User: Here is a nanobody designed against an S1 motif domain-containing protein from Actinomycetes.

Target: MSDLTPRRVRGTVTRHEPYGFYVDFGEKAEGVVVVTMVAQDSSESNPPFPAVGAVIDAVLLGYTEIGGEPRLSVRPQDFESLDE

Starting nanobody: EVQLQASGGGLVQAGGSLRLSCAASGSDWHMVVAAWYRQSPGKERELVAKSIRGATTYADSVKGRFTISNDAAKNTVDLQMNSLKPEDTAVYYCNARFVRDTPRGIHLLNVWGQGTQVTVSS

The two are predicted to dock like this:
Amino acid sequence: MSDLTPRRVRGTVTRHEPYGFYVDFGEKAEGVVVVTMVAQDSSESNPPFPAVGAVIDAVLLGYTEIGGEPRLSVRPQDFESLDE
Amino acid sequence: EVQLQASGGGLVQAGGSLRLSCAASGSDWHMVVAAWYRQSPGKERELVAKSIRGATTYADSVKGRFTISNDAAKNTVDLQMNSLKPEDTAVYYCNARFVRDTPRGIHLLNVWGQGTQVTVSS
């Protein structure tokens, strides 16, 4: 059964794509942070991505229904939601 | 569905300037790649300018004269064309790639706008 409760994870950025970046956080599959999950304002067209190789914290939001891939966020509000 | 609407073409004398604009219609899609291409009669469509997350590339023939830019608030991508030459005469096409993140997965879309004619007279 997938863990559906958001939680903090820590991992390493492995690659960039135009649509987001990937993070190895110790699970079988890498998680993805889509470009809309980077800045507090999701309409920001070019938020900075952490460098490939950087160690970062992220929020694991859940897993995709198709493929079971981890969905990650680095938006400030998603971190704040964990404290509630 | 996303549609791209290109505008700003027309007739201009050599040495002049034009600004092309391409606007995405209402959508919950996020633009991640923007580009302008052009095609003259009897020739292959060629890349003029591309922007990937703010990183720009240009065809050699337009470097220093053309500038691609995008505006996230207006969901537009523009091409400023300065020092125009008769050789720049072509139909110009905008192209954009979009992403949407859903619980089912990441969805990507590649959209082309209709062409807009630019004619540069000597």
């Amino acid at each position: 059964m997938s863990d559906l409760t958001p939680r903090r994870v820590r991992g390493t950025v492995t690659r960039h794509e135009p649509y987001g970046f990937y993070v190895d956080f110790g699970e079988k599959a890498e998680g993805v942070v889509v470009v809309t999950m980077v800045a507090q304002d999701s309409s920001e067209s070019n938020p900075p991505f952490p460098a490939v190789g950087a160690v970062i914290d992220a929020v694991l939001l859940g897993y995709t229904e198709i493929g079971g891939e981890p969905r990650l966020s680095v938006r400030p509000q998603d971190f704040e939601s964990l404290d509630e | 569905e996303v549609q791209l609407q290109a505008s700003g073409g027309g007739l201009v004398q050599a040495g002049g300037s034009l600004r092309l604009s391409c606007a995405a219609s209402g959508s919950d899609w996020h633009m991640v790649v923007a580009a302008w291409y052009r095609q003259s009669p009897g020739k292959e469509r060629e890349l003029v300018a591309k922007s990937i997350r703010g990183a720009t590339t240009y065809a050699d023939s337009v470097k220093g004269r053309f500038t691609i830019s995008n505006d996230a608030a207006k969901n537009t991508v523009d091409l400023q064309m300065n020092s125009l030459k008769p050789e720049d005469t072509a139909v110009y096409y905008c192209n954009a790639r979009f992403v949407r993140d859903t619980p089912r997965g990441i969805h990507l879309l590649n959209v082309w706008g209709q062409g807009t004619q630019v004619t540069v007279s000597s």

How does it sit on the target?

Expert: Every structure and effect described here is computed, with designs judged on their predicted interfaces and nothing measured. Numbering runs sequentially along each chain, without an antibody scheme.

In CDR1, the binder's H30 rests against target V35 and T36, its V32 against P18 and Y19, and its V33 against P18. In CDR2, I52 and R53 also meet target P18. R53 reaches target F49 too, and hydrogen bonds with N46 and the backbone of P47. Framework residue A72 touches target S45.

In CDR3, V99, I106 and L108 gather around target Y19, with V99 also meeting target V34, and I106 target V32 and V34. The binder's D101 lies against V34 and forms a salt bridge with target R71, while its P103 and R104 make backbone hydrogen bonds to target E65 and I66, respectively.

User: What does V to Y at position 99 do?

Expert: It is predicted to destabilize the complex. Tyrosine meets target Y19 and V34 as valine does, and binder P103 gains contact with target E65. However, binder H30 leaves target V35 and T36, and R104 loses its hydrogen bond to target I66. The larger ring may shift the neighbouring loops. The starting design remains the current lead.

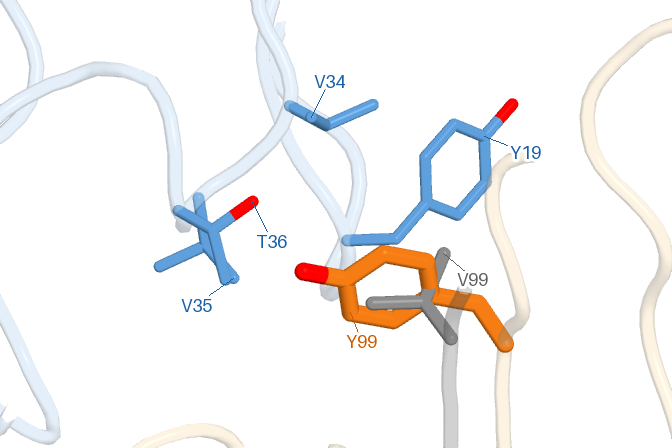
V to Y at binder position 99 near target Y19, V34, V35 and T36, with the old side chain gray, the new one orange and target residues blue. Each close-up shows one of several predicted models, with close polar atoms joined by dashes; the discussion ignores those that don't recur across predictions.

User: And V to W at position 32?

Expert: That is a predicted loss. Tryptophan keeps this CDR1 position against target P18 and Y19, but the adjacent binder V33 comes away from P18, suggesting there is little room for the bulky ring.

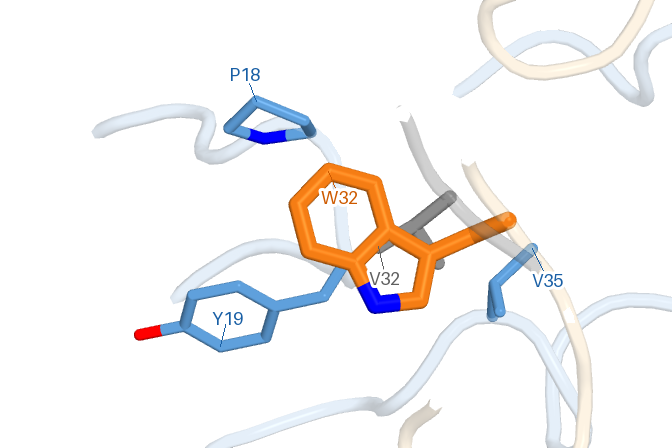
V to W at binder position 32, beside target P18, Y19 and V35.

User: What about D to F at position 101?

Expert: This mutation is expected to reduce affinity. Phenylalanine lies against target V32, V34 and R71, but cannot form aspartate's salt bridge with R71. The added nonpolar contact apparently fails to repay the lost charge pair.

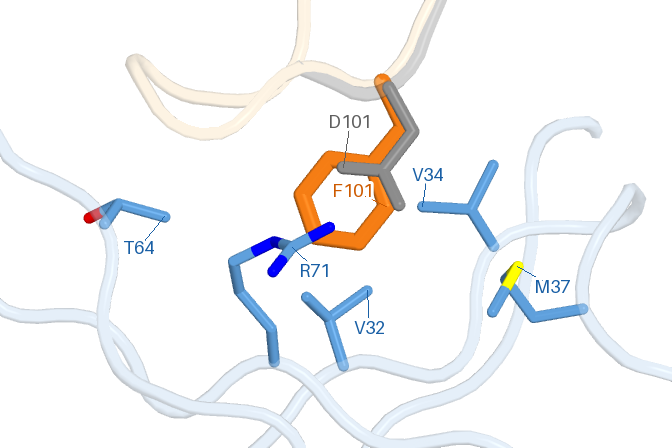
D to F at binder position 101, with target V32, V34 and R71.

User: How does G to R at position 105 fare?

Expert: It is predicted to stabilize the complex. Glycine only grazes target T64, whereas arginine settles against target I66, and binder R104 adds a backbone hydrogen bond to target E65. Arginine's long hydrocarbon stem suits an isoleucine, and replacing flexible glycine may also steady CDR3. This design becomes the current lead.

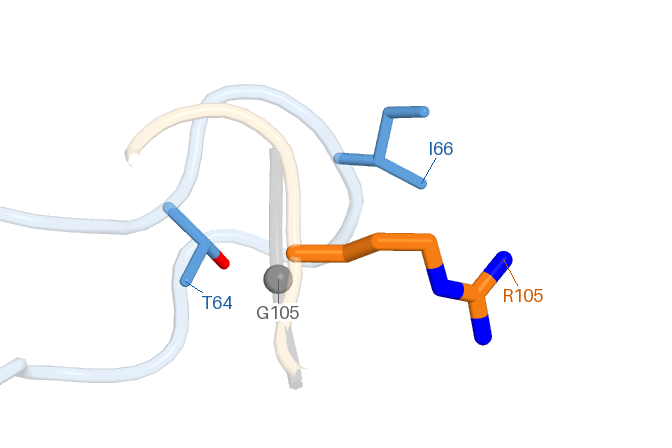
G to R at binder position 105, near target T64 and I66.

User: Then R to L at position 105?

Expert: Predicted affinity is essentially unchanged. Leucine covers target I66 as arginine does, while binder R104 picks up contact with target E65, and I106 with target T64. This suggests that nonpolar contact matters more here than positive charge. The current lead keeps arginine.

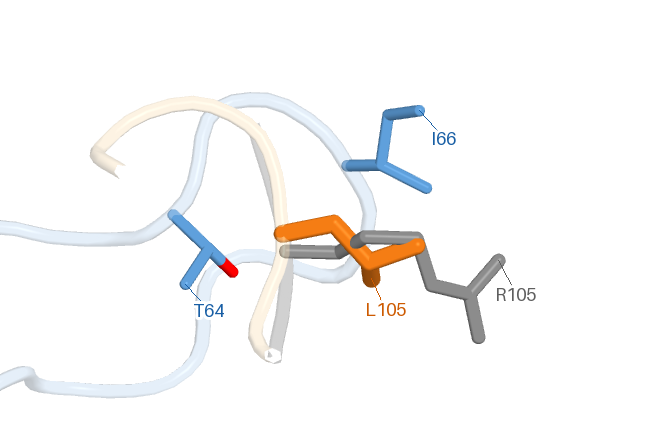
R to L at binder position 105, near target T64 and I66.

User: What happens with V to L at position 32?

Expert: The result is a large predicted loss. Leucine still meets target P18 and Y19, and binder R53 gains contact and a hydrogen bond with target N46. As with tryptophan, though, binder V33 loses P18. Leucine branches farther from the backbone than valine and may fit poorly, although the contacts do not explain why the loss is so large.

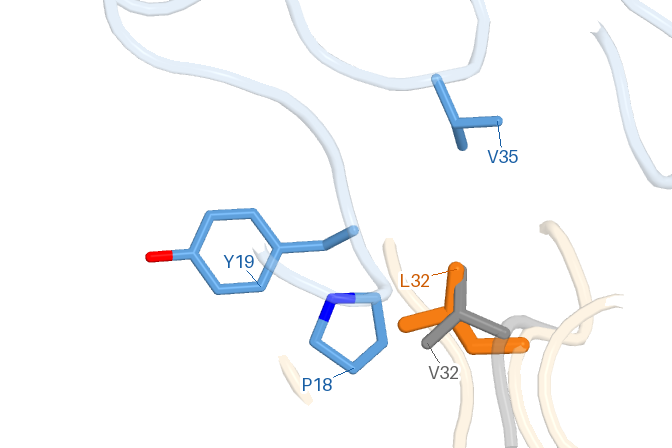
V to L at binder position 32, beside target P18, Y19 and V35.

User: And R to P at position 105?

Expert: Proline is predicted to destabilize the complex severely. It gives up target I66 and only brushes R71. Binder D101 trades target V34 for T36 and loses its salt bridge, while P103 loses its hydrogen bond to target E65. Proline's constrained backbone probably bends CDR3 out of a shape that arginine and leucine both allow.

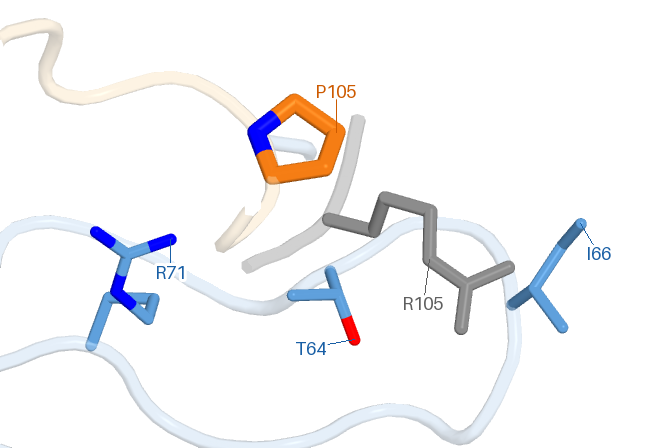
R to P at binder position 105, with target T64, I66 and R71.

User: What does T to Y at position 102 do?

Expert: It is expected to reduce affinity. This CDR3 threonine only skims target T64 and R71, and tyrosine finds no lasting contact. So little changes at the interface that the cause is unclear, though the loop's shape may be involved.

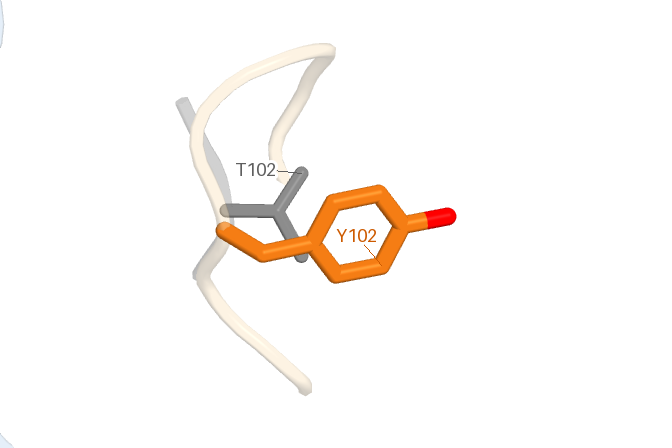
T to Y at binder position 102, with no target residue close enough to be drawn.

User: How about R to Y at position 53?

Expert: The predictions show a loss. Arginine lies along target P18 and F49 and hydrogen bonds to the backbone of P47. Tyrosine instead rests against target V35 and P47, without that bond. A rigid ring seems a poor substitute for a flexible chain ending in hydrogen bond donors.

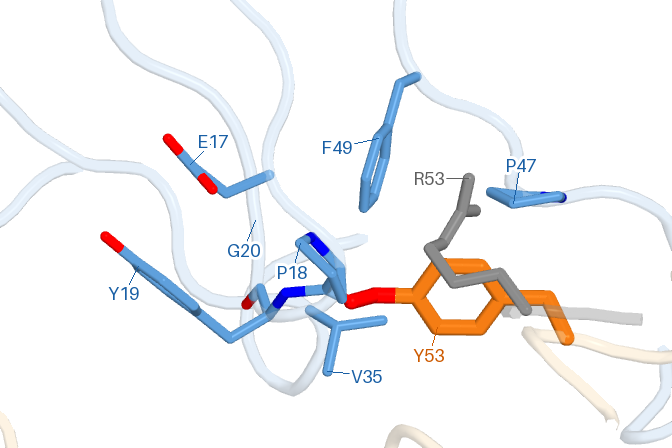
R to Y at binder position 53, with target P18, V35, P47 and F49.

User: And I to V at position 52?

Expert: No real change in affinity is expected. Both side chains touch target P18, so isoleucine's extra carbon seems to contribute little. The current lead retains I52.

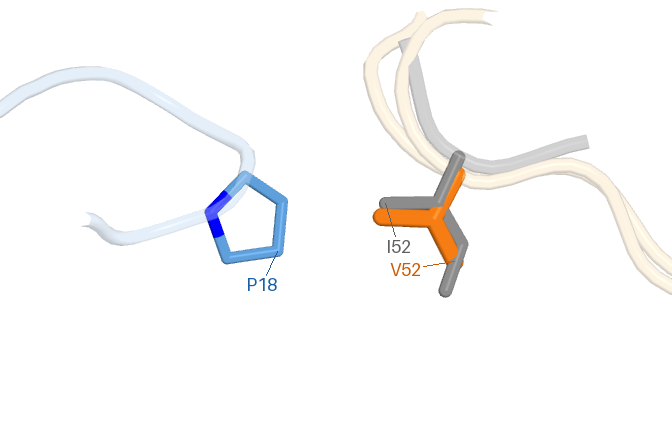
I to V at binder position 52, beside target P18.

User: What about V to T at position 32?

Expert: This mutation is expected to enhance affinity. Threonine meets target P18 and Y19 just as valine does, and binder V33 stays on P18. It has nearly valine's shape, with a hydroxyl replacing a methyl group, which plausibly preserves the fit that tryptophan and leucine disturb. The contacts do not reveal the source of the gain. This design, with T32 and R105, is now the current lead.

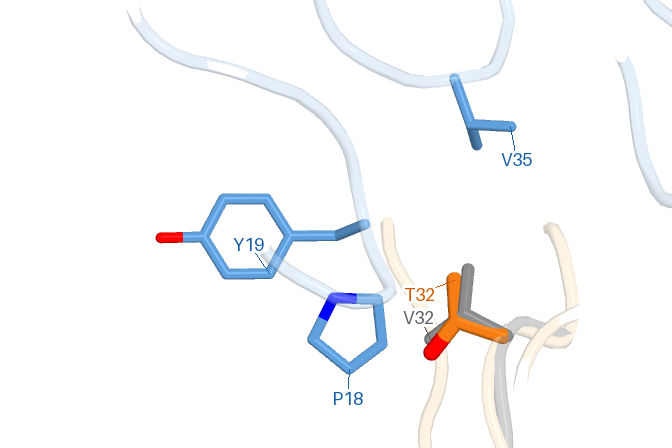
V to T at binder position 32, beside target P18, Y19 and V35.

User: How does L to V at position 108 compare?

Expert: It gives a predicted loss. Both residues contact target Y19, but the shorter valine may cover the aromatic ring less fully.

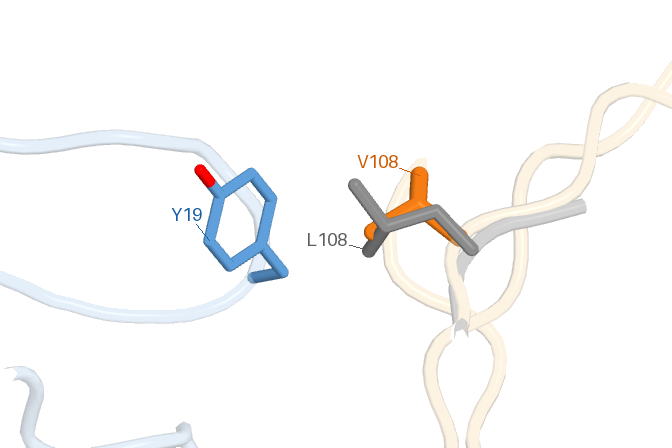
L to V at binder position 108, beside target Y19.

User: And T to I at position 102?

Expert: Isoleucine is predicted to destabilize the complex. Like threonine, it makes only glancing contact with target R71, so the contacts offer no explanation. Given the tyrosine result, this spot in the loop may prefer a small polar residue.

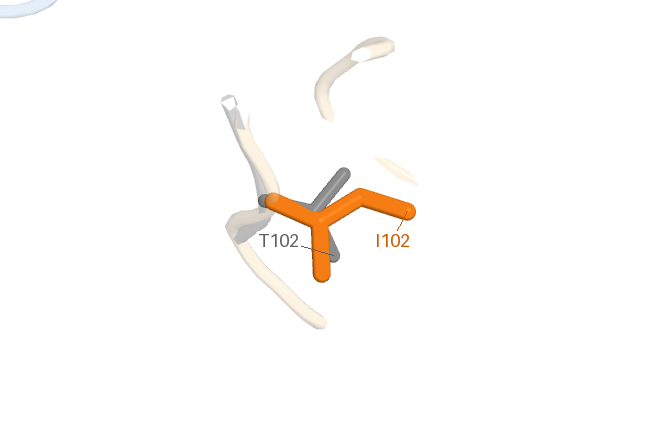
T to I at binder position 102, with no target residue close enough to be drawn.

User: What does D to F at position 101 do in the current lead?

Expert: Here it is expected to reduce affinity sharply. The ring spreads over target V32, V34, T64 and R71, and binder R53 gains contact with target N46, but the salt bridge is again gone. Losses in both backgrounds suggest that pairing with R71 is worth more than a broader nonpolar surface.

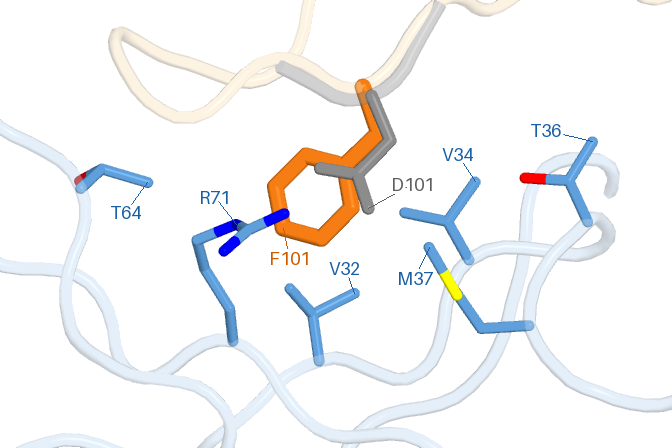
D to F at binder position 101, with target V32, V34, T64 and R71.

User: What about L to N at position 108?

Expert: A loss is predicted. Leucine sits against target Y19, whereas polar asparagine hardly reaches it. Taken with valine, this suggests the position needs both length and nonpolar character.

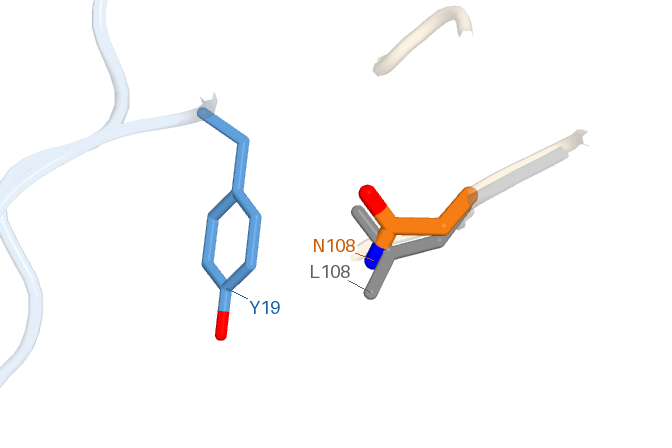
L to N at binder position 108, beside target Y19.

User: And T to R at position 32?

Expert: That is a large predicted loss. Threonine nestles against target P18 and Y19, but with arginine the complex has no reliable predicted arrangement, so its contacts cannot be read. A long, charged side chain presumably cannot fit where other large residues also fare poorly.

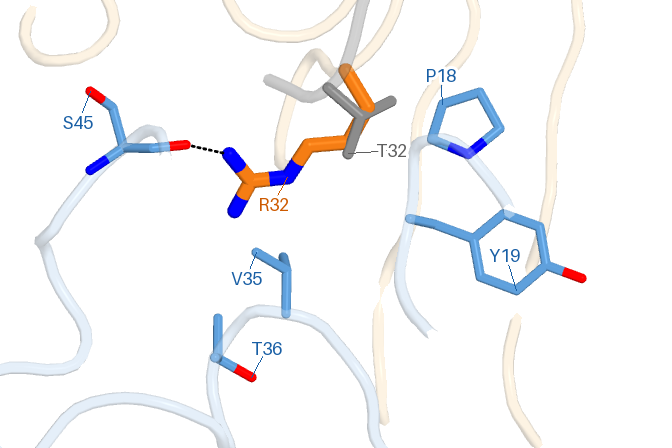
T to R at binder position 32, with target P18, Y19, V35 and T36.

User: Which design comes out best overall?

Expert: It is the current lead, carrying G to R at position 105 and V to T at position 32, with a large predicted gain over the start.

Final nanobody: EVQLQASGGGLVQAGGSLRLSCAASGSDWHMTVAAWYRQSPGKERELVAKSIRGATTYADSVKGRFTISNDAAKNTVDLQMNSLKPEDTAVYYCNARFVRDTPRRIHLLNVWGQGTQVTVSS

Its interface is predicted with confidence. Binder R105 rests on target I66, while R104 lies against target E65 and I66, bonds to both backbones and forms a salt bridge with E65. Binder H30 also hydrogen bonds to the backbone of target S45.

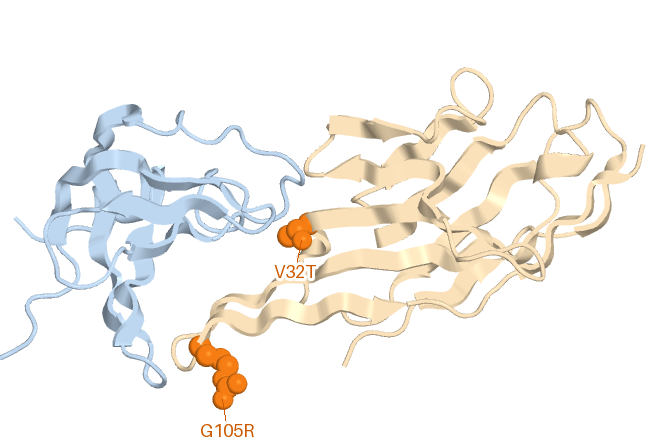
The whole final complex, with the target pale blue, the binder pale orange and side chains that differ from the start as orange spheres.

User: So what does this target want from a binder?

Expert: The predictions favor a close fit around target P18, Y19 and V34. On the binder, that means a small residue branched near the backbone at position 32, preferably threonine, with valine at 99, leucine at 108 and either isoleucine or valine at 52. H30, V33 and I106 also line the interface, though their preferences are untested.

Around that patch, the predictions favor D101 paired with target R71, and R53 reaching the backbone of target P47. CDR3 does best with its backbone bonded to target E65 and I66, arginine or leucine at 105 to cover I66, and threonine kept at 102.

They argue against larger side chains at binder positions 32, 99 and 102, aromatic rings in place of R53 or D101, a shorter or polar residue at 108, and proline at 105.